The target is a GIY-YIG domain-containing protein from the Patescibacteria group.

Target sequence: MYYVYIIKLSNNLLYTGRSDNLTRRMLEHNRGKVKATKNYRPIKLIYYEAFCVKLDTIRREKYLKTTQGKRMIKLMLKESIK

Starting nanobody, numbered sequentially along the chain: QVQLVESGGGLAQAGGSLRLSCAASGRTVSTFRMAWFRQPPGKEREFVAAGNFGGGDLYYADSVKGRFTISRDNAKNTVYLQMNSLKPEDTAVYYCAADLWKGEREPEEYDYWGQGTQVTVSS

Modelled complex:
């Protein structure tokens, strides 16, 4: 399985990423092994989607990073991003 | 819902200072990535400064480094742009912008925009 995920950073900003191993990736984030998020720890996983095919995951991540995708996330995760 | 209102613009002399304010409502500034952009007369909007506050990531355009400082006051729900050593080329409409995702400098990345405040610097 391939994952697209959204984490909440320690300063309440959101970060969207991909991984083929969600558990390992969350540990990497919290251990400071991810440059983009190391200064914003601890992180909290708030949402993920799983796909059988990597290319579908890549396409989905790209969409979720657009203004339209972010608007959908804000509506769908209204309580989680408070 | 979310609203951003800029203030503090006006006329300044070259070498002078101004402080711009961006008051946010509808959401706490501590949950935003905040930025300042400006649009000089007859030119496209350009990046000035941005902050992913809390993580230490502050970004400045090369043309303003050492002269401008972005900061915030969580109690007042306000972000500031302190503008020192002003130059005539700093003349522009200044815009406050915000987003919920960690990011950098691109105007397309920002979902929320203020109406703008005019800064005019005379020689």
């Amino acid at each position: 399985m391939y994952y697209v995920y959204i984490i909440k950073l320690s300063n309440n900003l959101l970060y969207t990423g991909r991984s083929d191993n969600l558990t390992r990736r969350m540990l990497e984030h919290n251990r400071g092994k991810v440059k983009a998020t190391k200064n914003y720890r601890p992180i909290k996983l708030i949402y993920y989607e799983a796909f059988c095919v990597k290319l579908d995951t890549i396409r989905r991540e790209k969409y979720l990073k657009t203004t339209q995708g972010k608007r959908m996330i804000k509506l769908m995760l209204k309580e989680s991003i408070k | 819902q979310v609203q951003l209102v800029e203030s503090g613009g006006g006329l300044a002399q070259a070498g002078g200072s101004l402080r711009l304010s961006c008051a946010a409502s509808g959401r706490t500034v501590s949950t935003f990535r905040m930025a300042w952009f400006r649009q000089p007369p007859g030119k496209e909007r350009e990046f000035v400064a941005a902050g992913n506050f809390g993580g230490g990531d502050l970004y400045y355009a090369d043309s303003v480094k050492g002269r401008f400082t972005i900061s915030r006051d969580n109690a007042k729900n306000t972000v500031y742009l302190q503008m020192n050593s002003l130059k005539p080329e700093d003349t522009a409409v200044y815009y406050c912008a915000a987003d919920l995702w960690k990011g950098e400098r691109e105007p397309e990345e920002y979902d929320y925009w203020g109406q703008g405040t005019q800064v005019t610097v005379s020689s």

All structures and effects of sequence changes described here are computed predictions, not measurements.

## Trial 1: positions 33 and 53

The substitutions are R to V at position 33 (CDR1) and F to Y at position 53 (CDR2). R33 rests on target L13, near the like-charged target K70, and the F53 backbone hydrogen-bonds to target N11. According to the prediction, the variant binds far worse than the parent, here the starting design. No reliable pose emerges to separate the two effects.

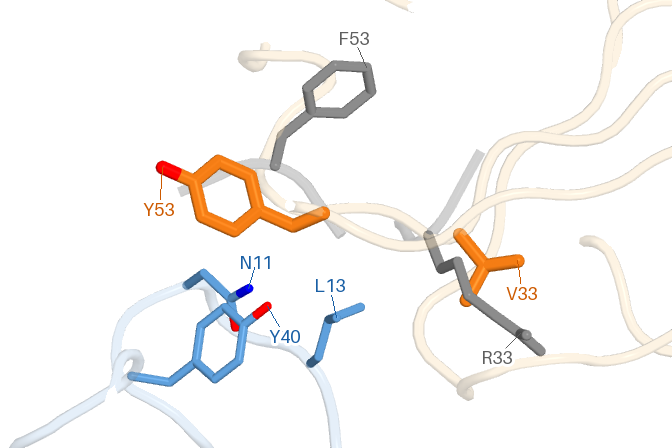
R to V at 33 and F to Y at 53 near target N11, L13 and Y40, with old side chains gray, new ones orange and target residues blue. Here and below, any dashes link polar atoms that lie close in one sampled model; the text goes by what most predictions agree on, which may be fewer bonds.

## Trial 2: positions 54 and 112

Next come G to A at position 54 (CDR2) and Y to L at position 112 (CDR3). G54 grazes target N11 and N39, while Y112 hydrogen-bonds to target K74. The pair appears to compromise predicted binding severely. The pose is uncertain, but leucine has no hydroxyl to offer the lysine, and alanine may restrict the loop.

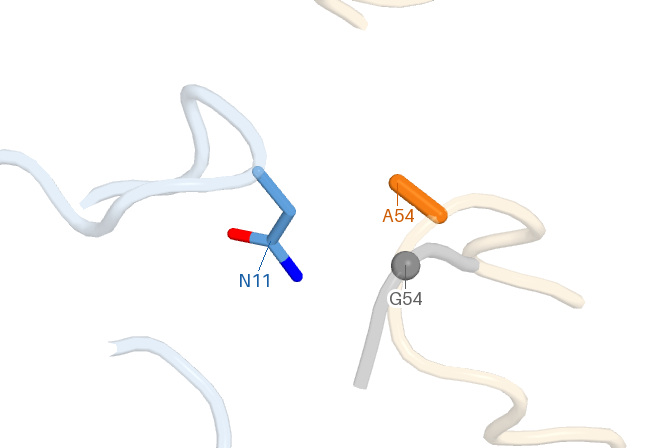
G to A at 54, beside target N11.

## Trial 3: positions 52 and 99

We change N to A at position 52 and D to T at position 99. N52 lies against target L13 and Y40, and D99 forms a salt bridge with target K70. The computed result is a loss in affinity, with no dependable pose. Either the shorter side chain or the missing charge could be responsible.

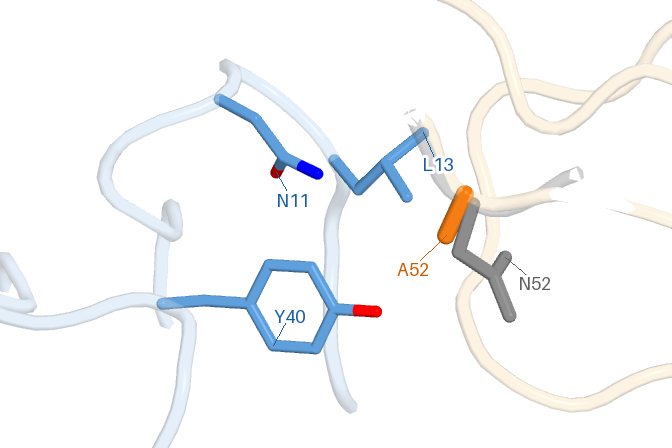
N to A at 52, with target N11, L13 and Y40.

## Trial 4: position 108

The substitution is E to D at position 108, where CDR3 only brushes target T67. It greatly weakens the modelled interaction and leaves the pose unresolved. The charge is unchanged, and so faint a contact does not explain the loss.

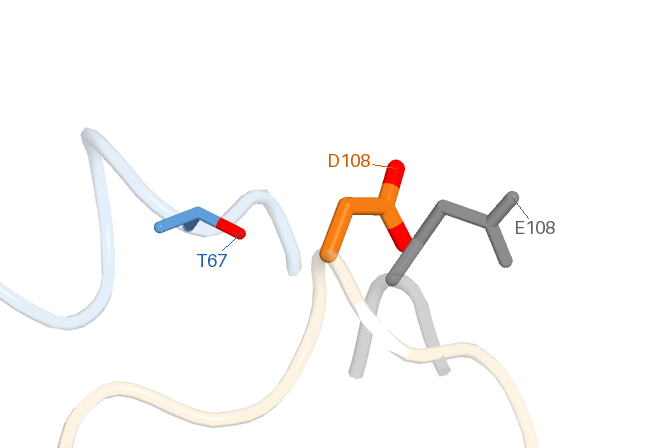
E to D at 108, beside target T67.

## Trial 5: position 31

Now take T to N at position 31, a CDR1 residue resting against target N12. The predicted binding outlook is negative. No pose is trustworthy, but the longer amide may fit poorly here.

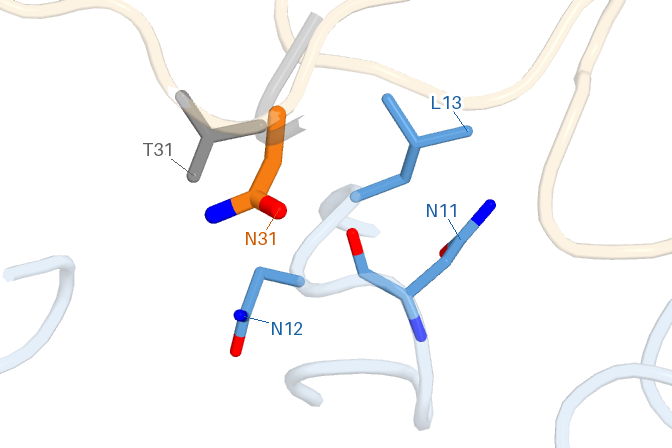
T to N at 31, with target N11, N12 and L13.

## Trial 6: position 31

The same contact with target N12 is tested by T to I at position 31. The variant is predicted to bind far worse than the parent, again without a settled pose. Since polar and nonpolar replacements both lose, their greater size is a plausible cause.

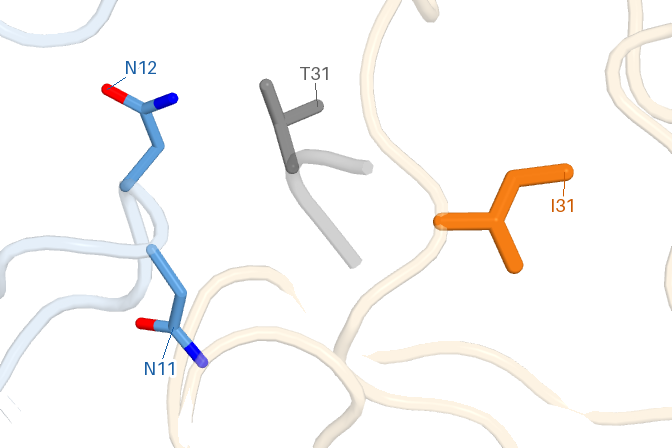
T to I at 31 near target N11 and N12, with the variant laid onto the parent's pose.

## Trial 7: positions 31 and 32

This trial pairs T to S at position 31 with F to L at position 32. T31 sits against target N12, and F32 hardly reaches target L13. The pair appears to boost predicted binding, and the variant becomes the parent.

S31 hydrogen-bonds to the backbone of target N11, while L32 stays peripheral. Binder R27 and S30 gain hydrogen bonds to target N12 and N11, respectively. A smaller hydroxyl side chain may let CDR1 settle closer, although L32 could contribute.

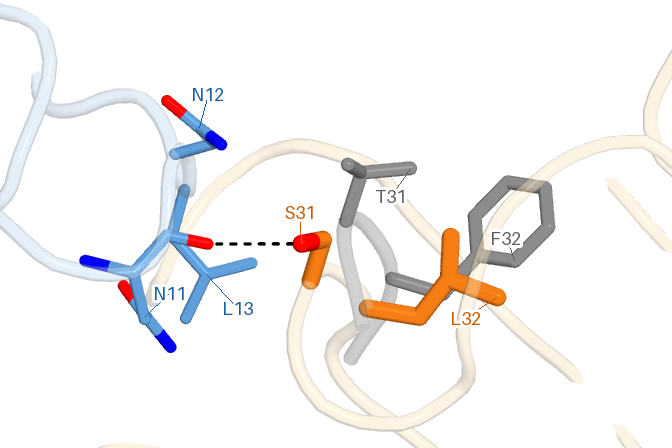
T to S at 31 and F to L at 32, with target N11, N12 and L13.

## Trial 8: positions 30 and 111

We make S to Y at position 30 and D to L at position 111. The S30 backbone hydrogen-bonds to target N11, and D111 forms a salt bridge with target K74. The computed result is a gain in affinity, so both are carried forward.

Y30 keeps the backbone bond and adds packing against target N11. L111 gives up the salt bridge and lies against target K70. Lysine has a long hydrocarbon stem, which may make leucine a good neighbor, but neither substitution is tested alone.

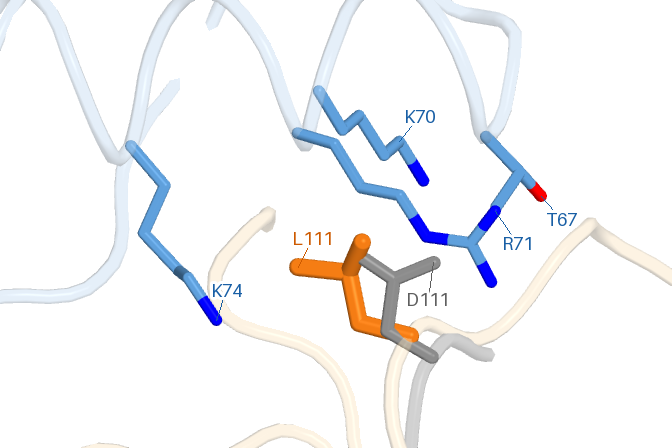
D to L at 111, with target T67, K70, R71 and K74.

## Trial 9: positions 33 and 112

The substitutions are R to K at position 33 and Y to R at position 112. R33 now only grazes target L13, and Y112 hydrogen-bonds to target K74. The modelled interaction weakens sharply, with no reliable pose. Arginine may repel target K74, and both pairs that remove Y112 have fared badly.

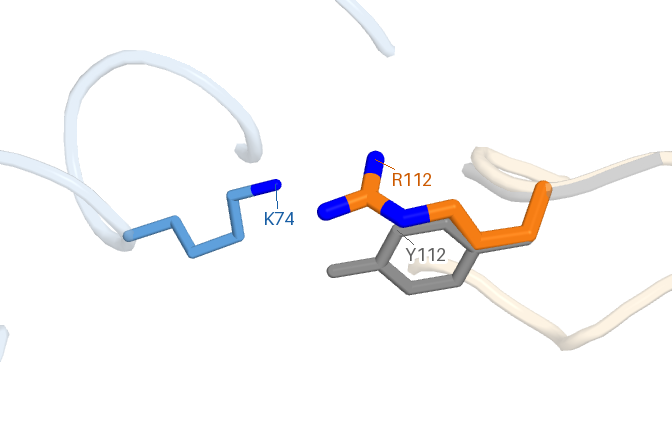
Y to R at 112 near target K74, with the variant laid onto the parent's pose.

## Trial 10: position 27

Consider R to I at position 27, where the CDR1 arginine hydrogen-bonds to the backbone of target N12. The predicted outlook for binding is unfavorable. I27 makes no lasting target contact, probably because it lacks arginine's reach and hydrogen-bond donors.

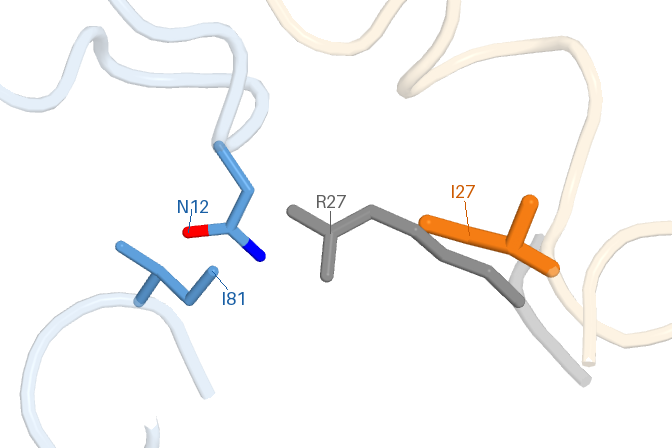
R to I at 27, with target N12 and I81.

## Trial 11: positions 102 and 104

In CDR3 we change K to I at position 102 and E to S at position 104. K102 lies against target L9, L13, A36 and Y40 and hydrogen-bonds to the backbones of target L14 and A36. E104 skims target Y15. The variant is predicted to bind better and replaces the parent.

I102 keeps the backbone pairing with target L14 and packs against target L9, Y15 and Y40, while S104 has no stable contact. This largely hydrophobic patch plausibly prefers isoleucine to a charge, though removing the glutamate may also help.

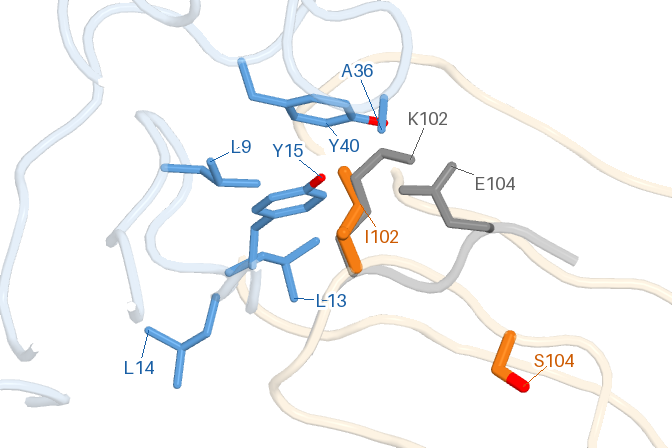
K to I at 102 and E to S at 104, with target L9, L13, L14, Y15, A36 and Y40.

## Trial 12: positions 32 and 57

Here we have L to P at position 32 and D to W at position 57 (CDR2). L32 has little contact with target L13, whereas D57 hydrogen-bonds to target N39 and Y40. Predicted binding suffers heavily, and no clear pose remains. Proline may distort CDR1, and tryptophan cannot accept hydrogen bonds as aspartate does.

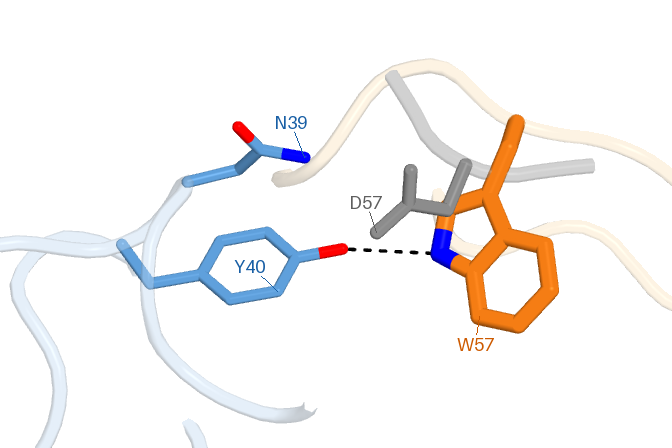
D to W at 57, with target N39 and Y40.

## Trial 13: position 33

The single substitution is R to W at position 33, which only grazes target L13. Computed affinity rises, and this variant becomes the parent.

W33 touches target L13 and Y40 only lightly, so direct packing hardly explains the gain. Elsewhere, binder N52, G55 and S104 gain hydrogen bonds to target N11, N39 and K70, respectively, while a few other contacts disappear. The large ring may reposition the loops. Removing a positive charge could also help, although valine did so in the losing pair of trial 1.

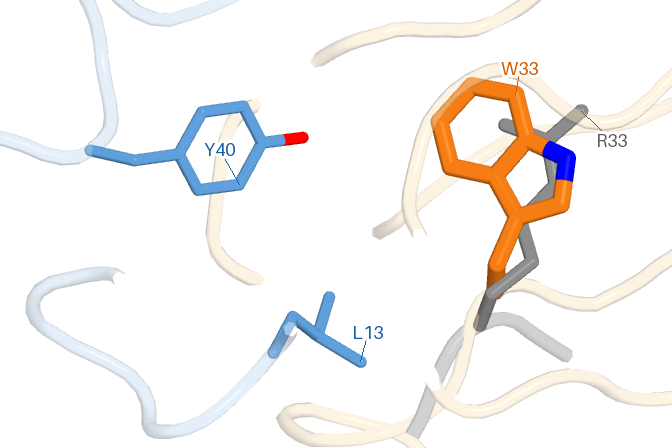
R to W at 33, with target L13 and Y40.

## Trial 14: positions 32 and 100

We make L to I at both position 32 and position 100. L32 brushes target L13, while L100 pairs its backbone with target L14 and leans on target K74. The modelled interaction becomes much weaker.

Both isoleucines keep those contacts, but binder N52 loses its bond to target N11, and binder D57 leaves target Y40. Branching next to the backbone may shift the loops, so even an isomer need not be a safe swap.

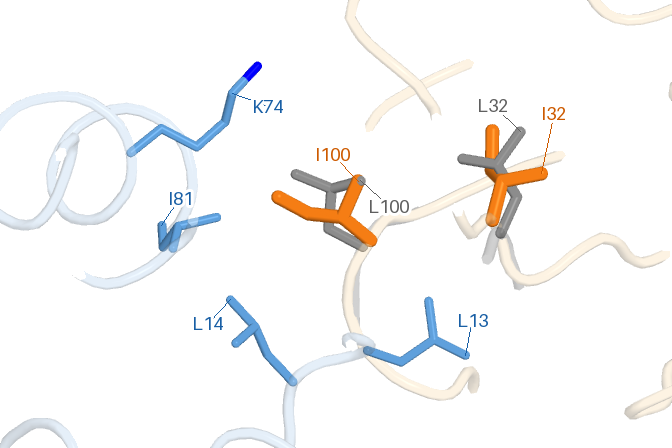
L to I at 100 and at 32, with target L13, L14, K74 and I81.

## Trial 15: positions 55 and 102

The substitutions are G to Y at position 55 and I to F at position 102. The G55 backbone hydrogen-bonds to target N39, and I102 sits among target L9, L13, Y15 and Y40. The predicted effect on binding is negative.

Y55 adds packing on target N39 and Y40, and F102 trades target Y15 for A36. Binder Y110 and L111 lose contacts with target T67 and R71, suggesting that the added bulk displaces CDR3.

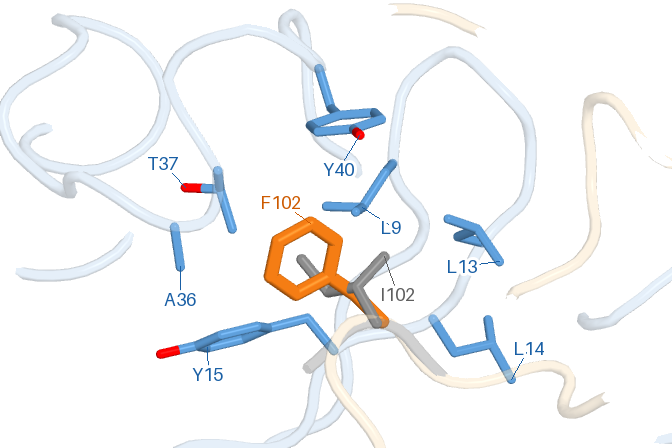
I to F at 102, with target L9, L13, L14, Y15, A36, T37 and Y40.

## Trial 16: position 52

Next is N to F at position 52, where asparagine hydrogen-bonds to target N11 and rests on target L13. The prediction has this variant binding worse than the parent.

F52 packs against both residues but loses the hydrogen bond, and binder S31, G55 and D57 lose theirs too. A compact polar residue seems to suit this network, consistent with the loss in trial 3.

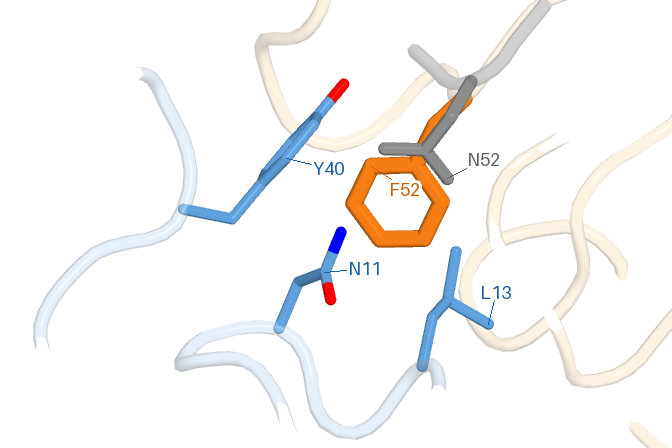
N to F at 52, with target N11, L13 and Y40.

## Trial 17: positions 31 and 111

We combine S to V at position 31 with L to N at position 111. S31 hydrogen-bonds to the backbone of target N11, and L111 lies across target K70, R71 and K74. The pair appears to compromise predicted binding badly.

V31 touches target L13 instead, and N111 contacts only target T67. Both the lost hydroxyl and the lost hydrophobic cover are plausible causes.

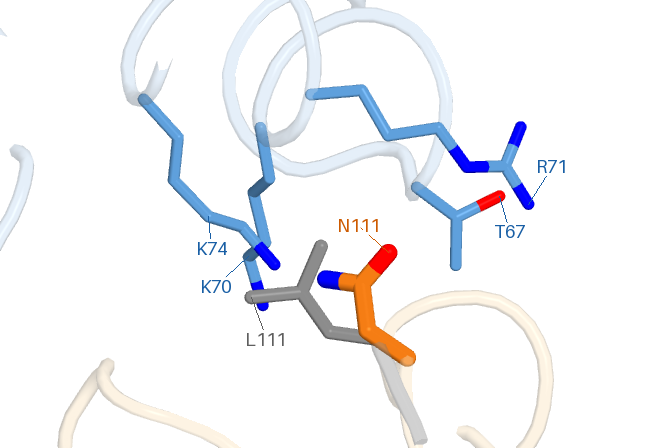
L to N at 111, with target T67, K70, R71 and K74.

## Trial 18: positions 30 and 111

Y to S at position 30 and L to D at position 111 restore two starting residues. The Y30 backbone bonds to target N11, and L111 covers target K70, R71 and K74. The computed result is a large loss in affinity.

S30 keeps the backbone bond, and D111 forms salt bridges with target R71 and K74. Exposed salt bridges must compete with water and may be worth less than leucine's packing, though the tyrosine's removal could matter too.

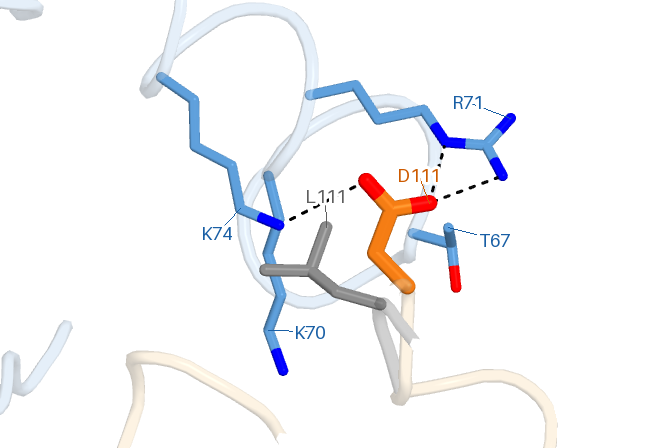
L to D at 111, with target T67, K70, R71 and K74.

## Trial 19: positions 27 and 30

The substitutions are R to Y at position 27 and Y to G at position 30. R27 hydrogen-bonds to the backbone of target N12, and the Y30 backbone to target N11. Together they greatly weaken the modelled interaction.

Neither new residue holds a target contact, and binder S31 loses its bond to target N11. Losing arginine's donors and adding glycine's flexibility may loosen CDR1.

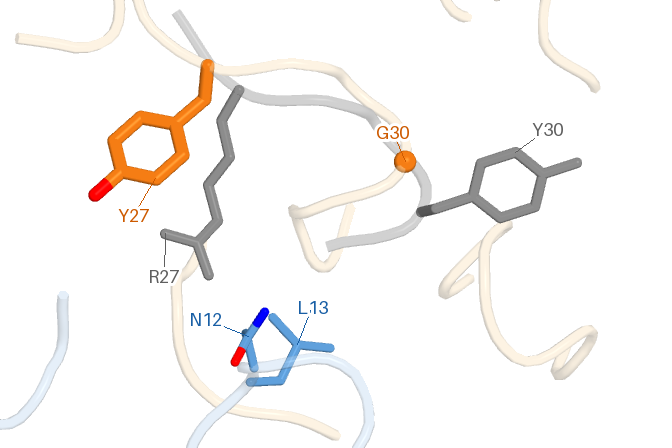
R to Y at 27 and Y to G at 30, with target N12 and L13.

## What this target wants

The best design comes from trial 13. It carries Y30, S31, L32, W33, I102, S104 and L111, has a confidently modelled interface, and is predicted to bind far better than the starting nanobody.

Final sequence: QVQLVESGGGLAQAGGSLRLSCAASGRTVYSLWMAWFRQPPGKEREFVAAGNFGGGDLYYADSVKGRFTISRDNAKNTVYLQMNSLKPEDTAVYYCAADLWIGSREPEEYLYWGQGTQVTVSS

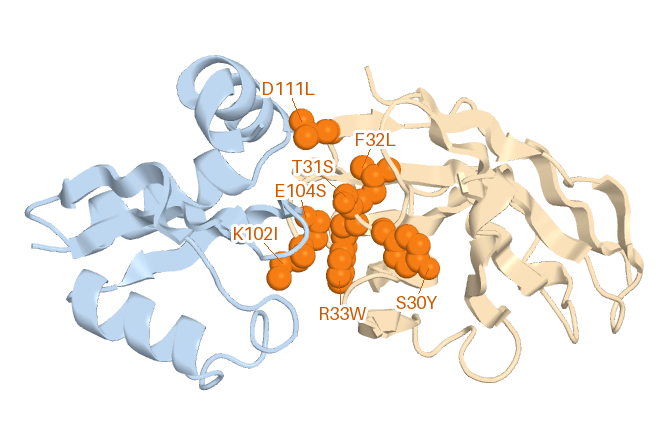
The final complex, with the target pale blue, the binder pale orange and side chains that differ from the start as orange spheres.

The predictions favor a hydrophobic CDR3 core. Binder L100 and I102 pair their backbones with the target strand at L14. Between them, binder W101, never varied, contacts target L14, Y15, T16, K70 and I73. Along the target's basic helix, the favored binder residues are an aspartate at 99 for target K70, a tyrosine at 112 for target K74, and a leucine at 111 across the charged side chains' stems.

Around target N11, N12, N39 and Y40, the predictions favor hydrogen bonding: a long donor at binder position 27 and compact polar residues at 31, 52 and 57. They also favor tryptophan at 33 and glutamate at 108, for reasons the direct contacts leave unclear.

They argue against larger side chains at binder position 31, an aromatic ring at 52 and, less certainly because the substitutions came in pairs, extra bulk at 54, 55 and 57 or a polar residue at 111. Added packing or salt bridges do not guarantee better predicted binding.